The target is a NUDIX hydrolase from Chitinophagaceae.

Target sequence: MALFNVRVYGIMINAKREVLVMDEYIRGGYYTKFPGGGLEFGEGTLECMVREWQEELRQEIEVLEHIYTTDFFQISAFDNVTQIISIYYLVKARSPFVAKVSDQPFDFEVPAGVTEVEGARWIPWEQFSADVITLPIDKVVADLVKVKYAGYDTAGH

Starting minibinder: MSAYDDEGLTAEELQRLTRRALDDLLDMQRRILARGGGRLSDEEKAELARRQQRVFDLQQRLIAAWKRERAARQ

Predicted complex (target, then binder):
């Protein structure tokens, strides 16, 4: 029987026009993804966003608008039977950003026996593109974001 | 120190190949939508999955090349 997995991600662009990503090592593979994760039964997509950002970054956020929902067939690279639906929101910080960040991709060591490592990174707008994002659906979103928010003003006051 | 992968490609070359693979995937999606309907055949689903996998595999090679280039500069 075919199954669906719903994943929810946030796009955050700071006042310096940098885009937040997560560099992840998962069981031998490297991924640059937007912060987020799997929708759990019993929560809505906004609750999922708040939970995932708290878990990954200890970051309070406000969801500003929907950006994109997967609009073509995407199959899970992990099991080849689960169809993936990914949902992307524009978000902004509701508290000062304090998570540890790096200036370089995958700027961490993978100790022996560790199966997962992650680190946050801000990508300057001029360097942000599909080329620096790992999964095909996230590459589509990177190109969309680059066009849609080219003039986006993130300066608060 | 060499910045090439096992196939003799630089990060810049891998980046171009990865972009091409992404474009090939999206071209197929556009053609499917333009035909005006119908369920995807098993052959079409398999081909879409293969094109998605190719983008991912090339990206892994690209990431490995970036890591080698960074190490070589240090």
């Amino acid at each position: 029987m075919a199954l669906f997995n719903v994943r929810v991600y946030g796009i955050m662009i700071n006042a310096k026009r940098e885009v937040l990503v997560m560099d992840e090592y998962i069981r031998g593979g490297y991924y640059t993804k937007f912060p987020g994760g799997g929708l759990e039964f019993g929560e809505g997509t906004l609750e999922c966003m708040v939970r995932e950002w708290q878990e990954e970054l200890r970051q309070e956020i406000e969801v500003l608008e929907h950006i994109y929902t997967t609009d073509f067939f995407q199959i899970s690279a992990f099991d080849n039977v689960t169809q993936i639906i990914s949902i992307y929101y524009l978000v902004k910080a509701r508290s000062p950003f304090v998570a540890k960040v790096s200036d370089q991709p995958f700027d961490f060591e993978v100790p022996a026996g560790v199966t997962e490592v992650e680190g946050a990174r801000w990508i300057p707008w001029e360097q942000f593109s599909a080329d620096v994002i790992t999964l095909p659906i996230d590459k589509v979103v990177a190109d969309l974001v680059k066009v849609k928010y080219a003039g986006y003003d993130t300066a608060g006051h | 120190m060499s910045a090439y992968d096992d196939e003799g490609l630089t990060a810049e070359e891998l980046q171009r190949l990865t972009r091409r693979a992404l474009d090939d995937l999206l071209d197929m999606q556009r053609r499917i939508l333009a035909r005006g309907g119908g369920r995807l055949s098993d052959e079409e689903k398999a081909e879409l999955a293969r094109r998605q996998q190719r983008v991912f595999d090339l990206q892994q090679r690209l990431i490995a090349a970036w890591k080698r280039e960074r190490a070589a500069r240090q």

All structures and effects described here were predicted by computer, not measured, and real binding may differ.

Step 1 tried D24S, and the variant was predicted to bind about as well as the starting design. Neither side chain at this spot on the binder's first helix made a lasting contact with the target, which probably explains why losing the charge mattered so little. D24 stayed.

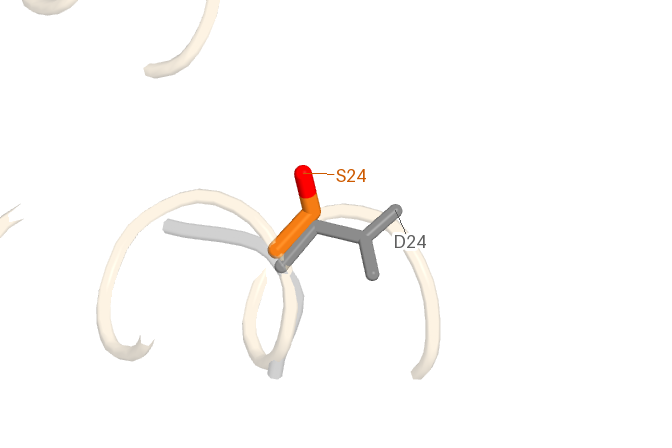
D24S, with no target residue close enough to draw; in the close-ups, the old side chain is gray, the new one orange and target residues blue. Only one of the repeated predictions is pictured each time, with dashes for its possible hydrogen bonds; only those that persist from model to model count as bonds in the text.

Were the binder to take on R70E, step 2 predicted, binding would be essentially unchanged. R70, late in the second helix, had hydrogen-bonded to the backbone of target P105, while glutamate found no regular partner. That bond seemed dispensable, but with nothing gained, R70 remained.

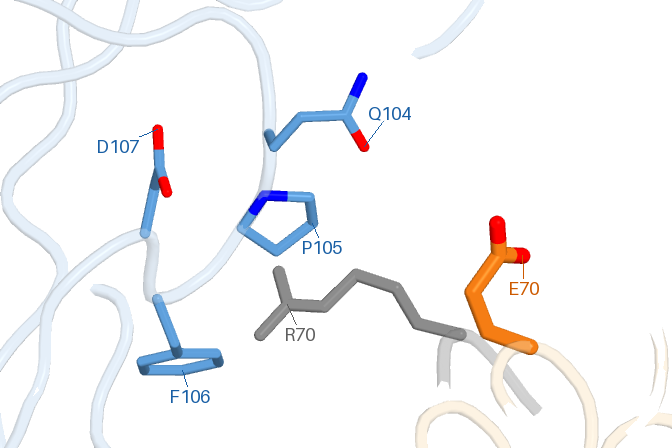
R70E beside target residues Q104, P105, F106 and D107.

Step 3 put R19Y against the target: a probable large impairment. From the first helix, R19 had formed salt bridges with the target's D131 and D143. Tyrosine has no positive charge to offer those acids, and the variant could not be placed reliably on the target. It was dropped.

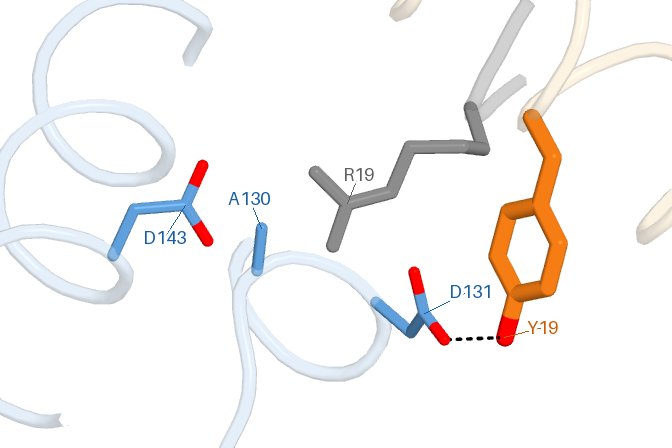
R19Y near target residues A130, D131 and D143.

In step 4, Q29L scored far worse for predicted binding than the best design so far, still the original. Leucine rested against target F72 just as glutamine had, although the binder's L26, on the same first helix, lost touch with target V140. Those modest differences hardly explained so large a drop. Q29 stayed.

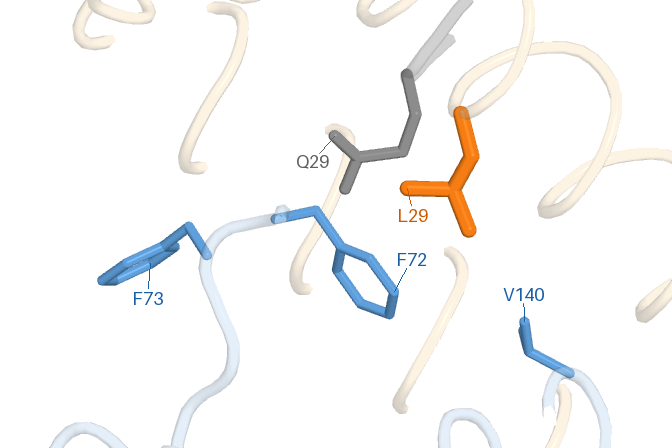
Q29L with target residues F72, F73 and V140.

Step 5 brought L33R, and this variant was predicted to bind better. Leucine at this first-helix position had made no consistent contact. Arginine, longer and positively charged, reached the target's D71, forming a salt bridge with its side chain and a hydrogen bond with its backbone. Giving that acid a partner likely accounted for the gain, and L33R became the best design so far.

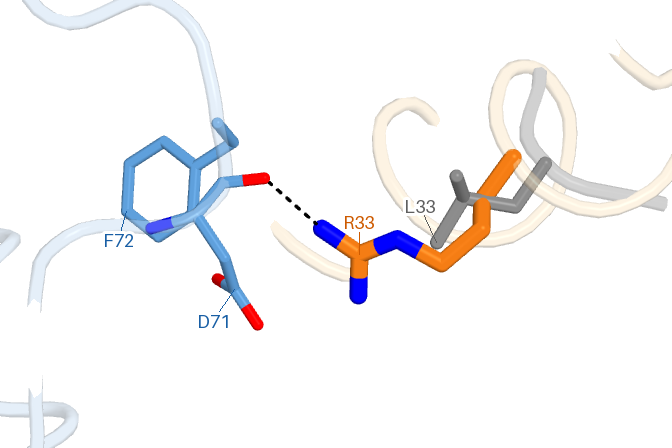
L33R next to target residues D71 and F72.

With Q60A in step 6, the expected result was a large loss of binding. Q60, on the second helix, had hydrogen-bonded to the backbone of target Y30. Alanine's methyl group cannot make that bond, and no dependable binding arrangement emerged. The mutation was discarded.

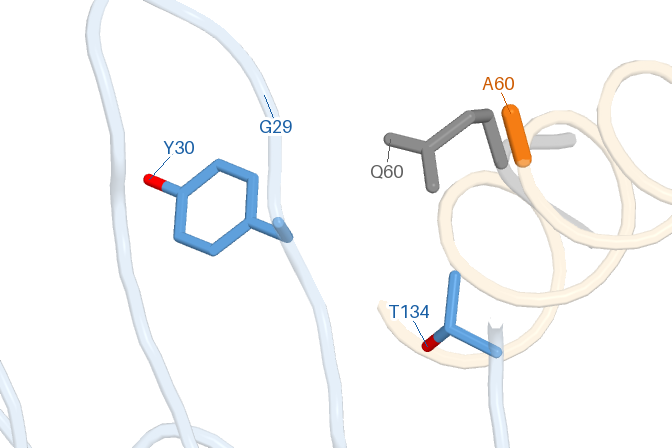
Q60A near target residues G29, Y30 and T134.

Step 7 tested R33Y: probably a severe setback for binding. The salt bridge and backbone hydrogen bond to target D71 both disappeared, and tyrosine settled against nothing in their place. Like leucine before it, this uncharged residue left D71 unengaged, suggesting that arginine's charge and reach were what counted. R33 was retained.

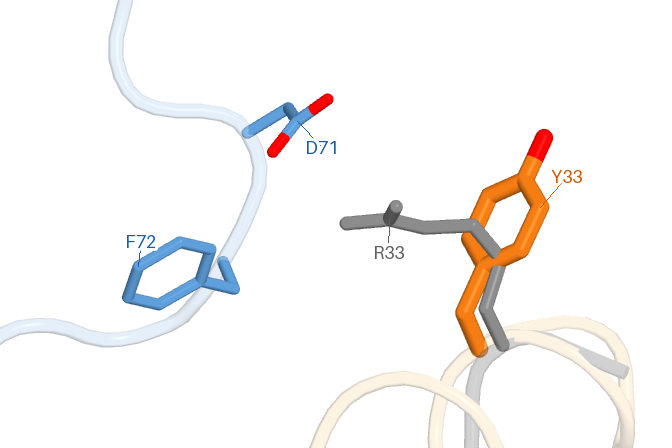
R33Y beside target residues D71 and F72.

R19I, in step 8, came out far below the best design so far in predicted binding. Short, branched and nonpolar, isoleucine could not replace the salt bridges to target D131 and D143, and the complex was left uncertain. An aromatic and an aliphatic replacement had now fared alike, pointing to a need for positive charge. R19 stayed.

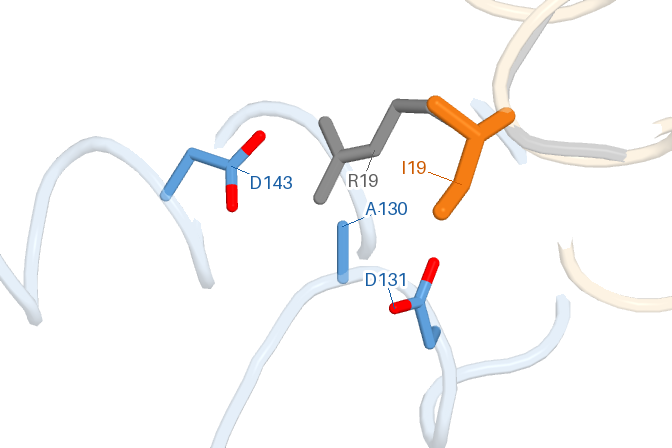
R19I, overlaid on the earlier design's pose, with target residues A130, D131 and D143.

Step 9 combined R19E, Q52Y and F56Y, and the variant was predicted to bind much worse. E19 placed a negative charge near target D131, where arginine had formed a salt bridge. On the second helix, Y52 kept glutamine's hydrogen bond to the target's F73 backbone, lost the one to I75, and lay against F72, F73, Q74 and P136. Y56 added a hydrogen bond to target Y31 and still touched L135, but no longer T134. The binder's K67 also met target Y30.

Charge repulsion at position 19 was a plausible culprit, given the earlier results there, but the mutations were not separated. None was kept.

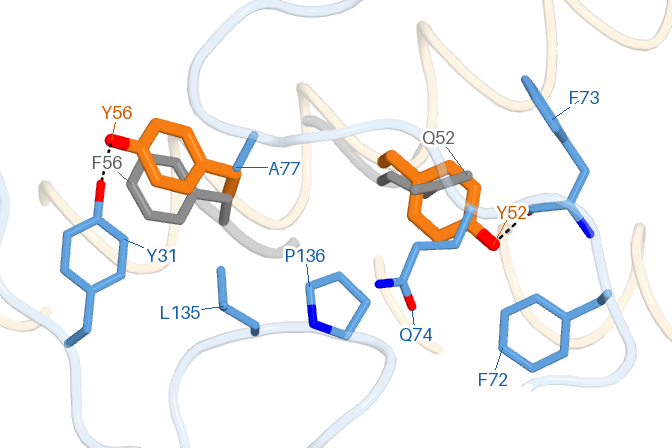
Q52Y and F56Y among target residues Y31, F72, F73, Q74, L135 and P136.

Were the binder to carry Q60Y, according to step 10, predicted binding would fall sharply. Glutamine's hydrogen bond to the target's Y30 backbone gave way to a complex too uncertain to interpret. With both a small residue and a bulky one faring badly, the position seemed to need the length and bonding geometry of glutamine, which stayed.

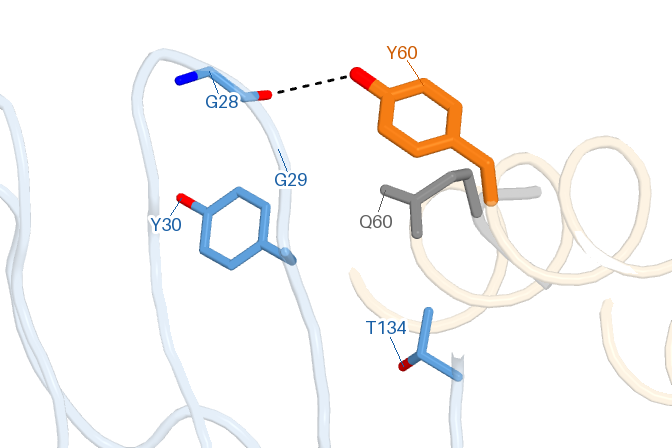
Q60Y near target residues G28, G29, Y30 and T134.

Step 11 introduced L25H, L40I and Q59I together: a probable major impairment. Beforehand, L25 on the first helix had touched target P136, and L40 in the binder's loop had touched F73. Q59 on the second helix had leaned on target T134 and hydrogen-bonded to K139 and the D131 backbone. Isoleucine's side chain cannot form such bonds, and histidine is more polar than leucine. With no trustworthy placement of the variant, the blame could not be divided, and all three were dropped.

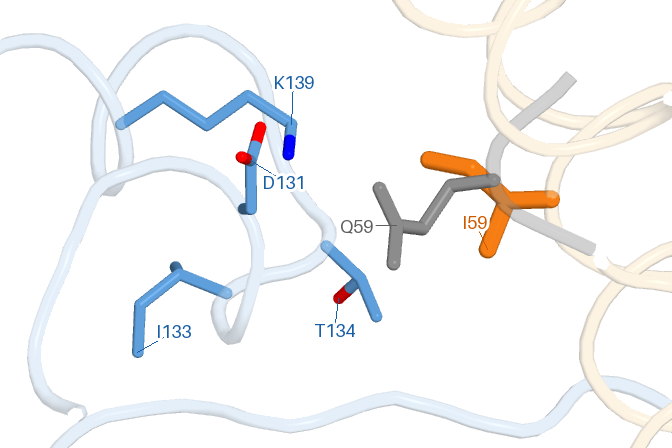
Q59I with target residues D131, I133, T134 and K139.

In step 12, T18K was predicted to bind worse than the best design so far. Threonine, on the first helix, had only grazed target K139. Lysine hydrogen-bonded to the target's I133 backbone, but the whole binder shifted. Its D23 gained a salt bridge to K139 and its L26 met P136 and K139, while Q15 lost its hydrogen bond to D131, R19 its bridge to D143, and V55 its contact with P136. The rearrangement apparently cost more than it returned, so T18 remained.

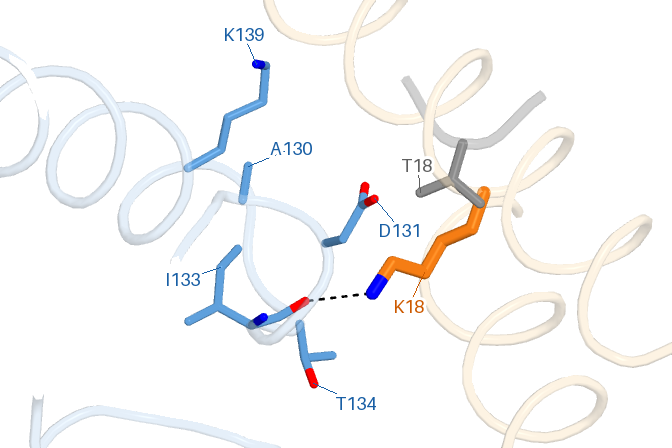
T18K near target residues A130, D131, I133, T134 and K139.

Step 13 made the conservative swap I63L, and the model expected weaker binding. Isoleucine on the second helix had nestled against target Y30 and F106, whereas leucine only brushed them and T134. Farther off, the binder lost R19's salt bridge to D131, R33's hydrogen bond to the D71 backbone and L48's contact with F73. The two side chains are the same size, so branching seemed to decide the fit. I63 was kept.

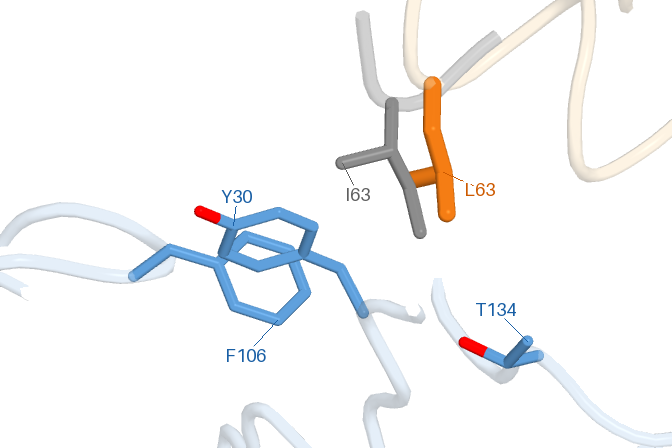
I63L beside target residues Y30, F106 and T134.

With L40M in step 14, the predicted result was a loss of binding. Leucine in the loop had sat against target F73, but the more flexible methionine only skimmed F72. The binder's I32, R33 and L48 gained contact with F72, while K45 left F73, L25 left P136 and R33 lost its backbone bond to D71. Leucine may have helped seat this end of the binder, and it stayed.

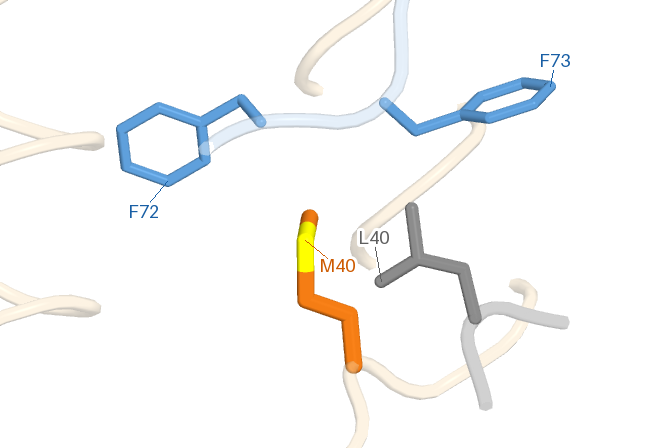
L40M with target residues F72 and F73.

Step 15 tried F56I on the target: a probable improvement. Phenylalanine on the second helix had touched target Y31, T134 and L135. Isoleucine kept L135, gave up the others and picked up P136. A compact aliphatic side chain perhaps fitted the nonpolar surface of L135 and P136 better than a broad ring did. F56I joined L33R in the best design so far.

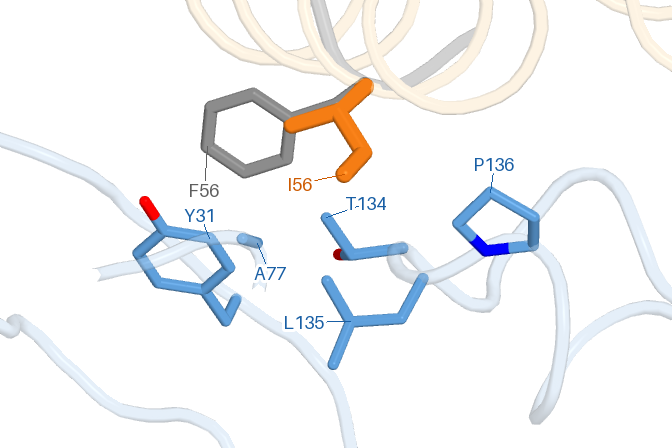
F56I among target residues Y31, A77, T134, L135 and P136.

Q15E, in step 16, was about level with the best design so far in predicted binding. Glutamine on the first helix had touched and hydrogen-bonded to target D131, while glutamate set a like charge beside it. That would normally be unfavorable, and the contacts did not show why it was tolerated. Q15 remained.

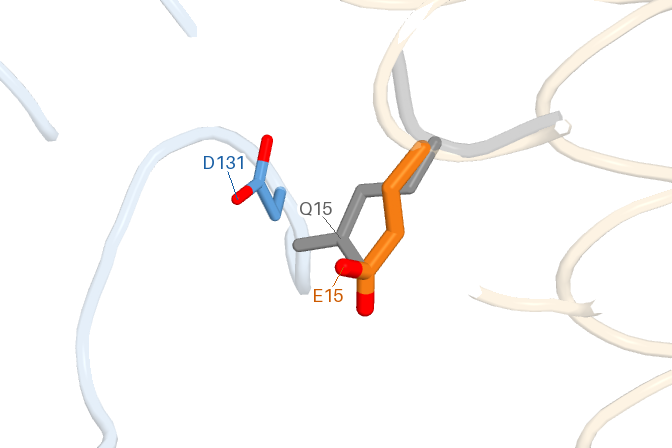
Q15E next to target residue D131.

Step 17 changed the second helix with Q52D, R61L and W66R, and this variant was predicted to bind better. Position 52 traded hydrogen bonds to the target's F73 and I75 backbone for one to Q74, plus contact with P136. W66 had by then no stable contact, whereas R66 donated a hydrogen bond to the target's D131 backbone. Position 61 stayed clear of the target before and after. No single mutation could take the credit, and all three entered the best design so far.

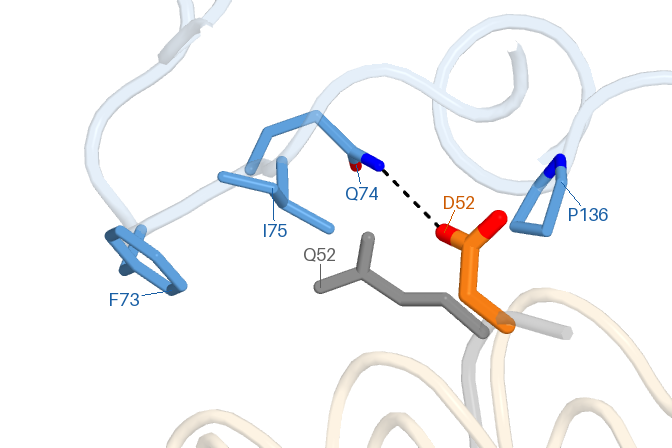
Q52D with target residues F73, Q74, I75 and P136.

Were the binder then to take on R66E, step 18 predicted, binding would hardly change. The hydrogen bond to the target's D131 backbone vanished and glutamate found no replacement, while the binder's I32 and L48 came against target F72. R66's bond therefore looked nonessential, though this did not reveal what had driven the previous gain. R66 stayed.

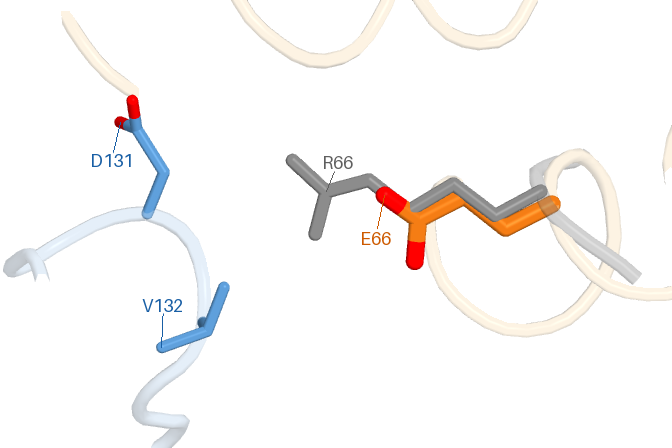
R66E near target residues D131 and V132.

Step 19 grouped V55K, I56A and L62W, all on the second helix: probably a large impairment. V55 had lain against target P136 and K139, I56 against L135 and P136, and L62 had just reached D131. The variant had no convincing placement. Lysine might have repelled K139, alanine left a gap, or tryptophan crowded the interface, but these possibilities could not be told apart. The set was rejected.

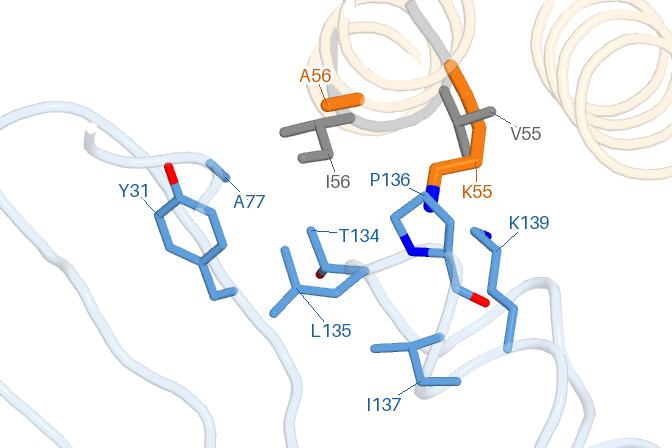
I56A and V55K, overlaid on the earlier design's pose, with target residues including Y31, L135, P136 and K139.

The best design overall came from step 17 and carried L33R, Q52D, F56I, R61L and W66R. It had a confidently modelled interface and far better predicted binding than the start.

Final sequence: MSAYDDEGLTAEELQRLTRRALDDLLDMQRRIRARGGGRLSDEEKAELARRDQRVIDLQQLLIAARKRERAARQ

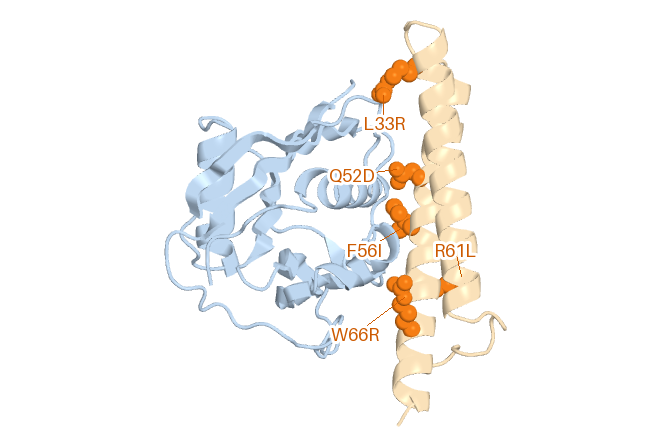
The final complex, with the target pale blue, the binder pale orange and the side chains that differ from the start shown as orange spheres.

Against this target, the predictions favor arginine at binder positions 19 and 33, facing the acids D131 and D71, and glutamine at 60 to bond with the Y30 backbone. They favor nonpolar side chains of the right shape: isoleucine at 56 against target L135 and P136, isoleucine at 63 against Y30 and F106, and leucine at 40 against F73. Glutamine was preferred to leucine at 29, beside F72. Binder L25, V55 and Q59 also lined the interface around target P136 and K139, and D52 bonded to Q74, though these were only changed in groups.

The predictions argue against removing the positive charge at 19 or 33, shrinking or enlarging Q60, putting lysine at 18, or assuming that similar hydrophobic residues are interchangeable. Binder positions 15, 24, 66 and 70 each tolerated a change of charge, making them the likeliest places to vary the design.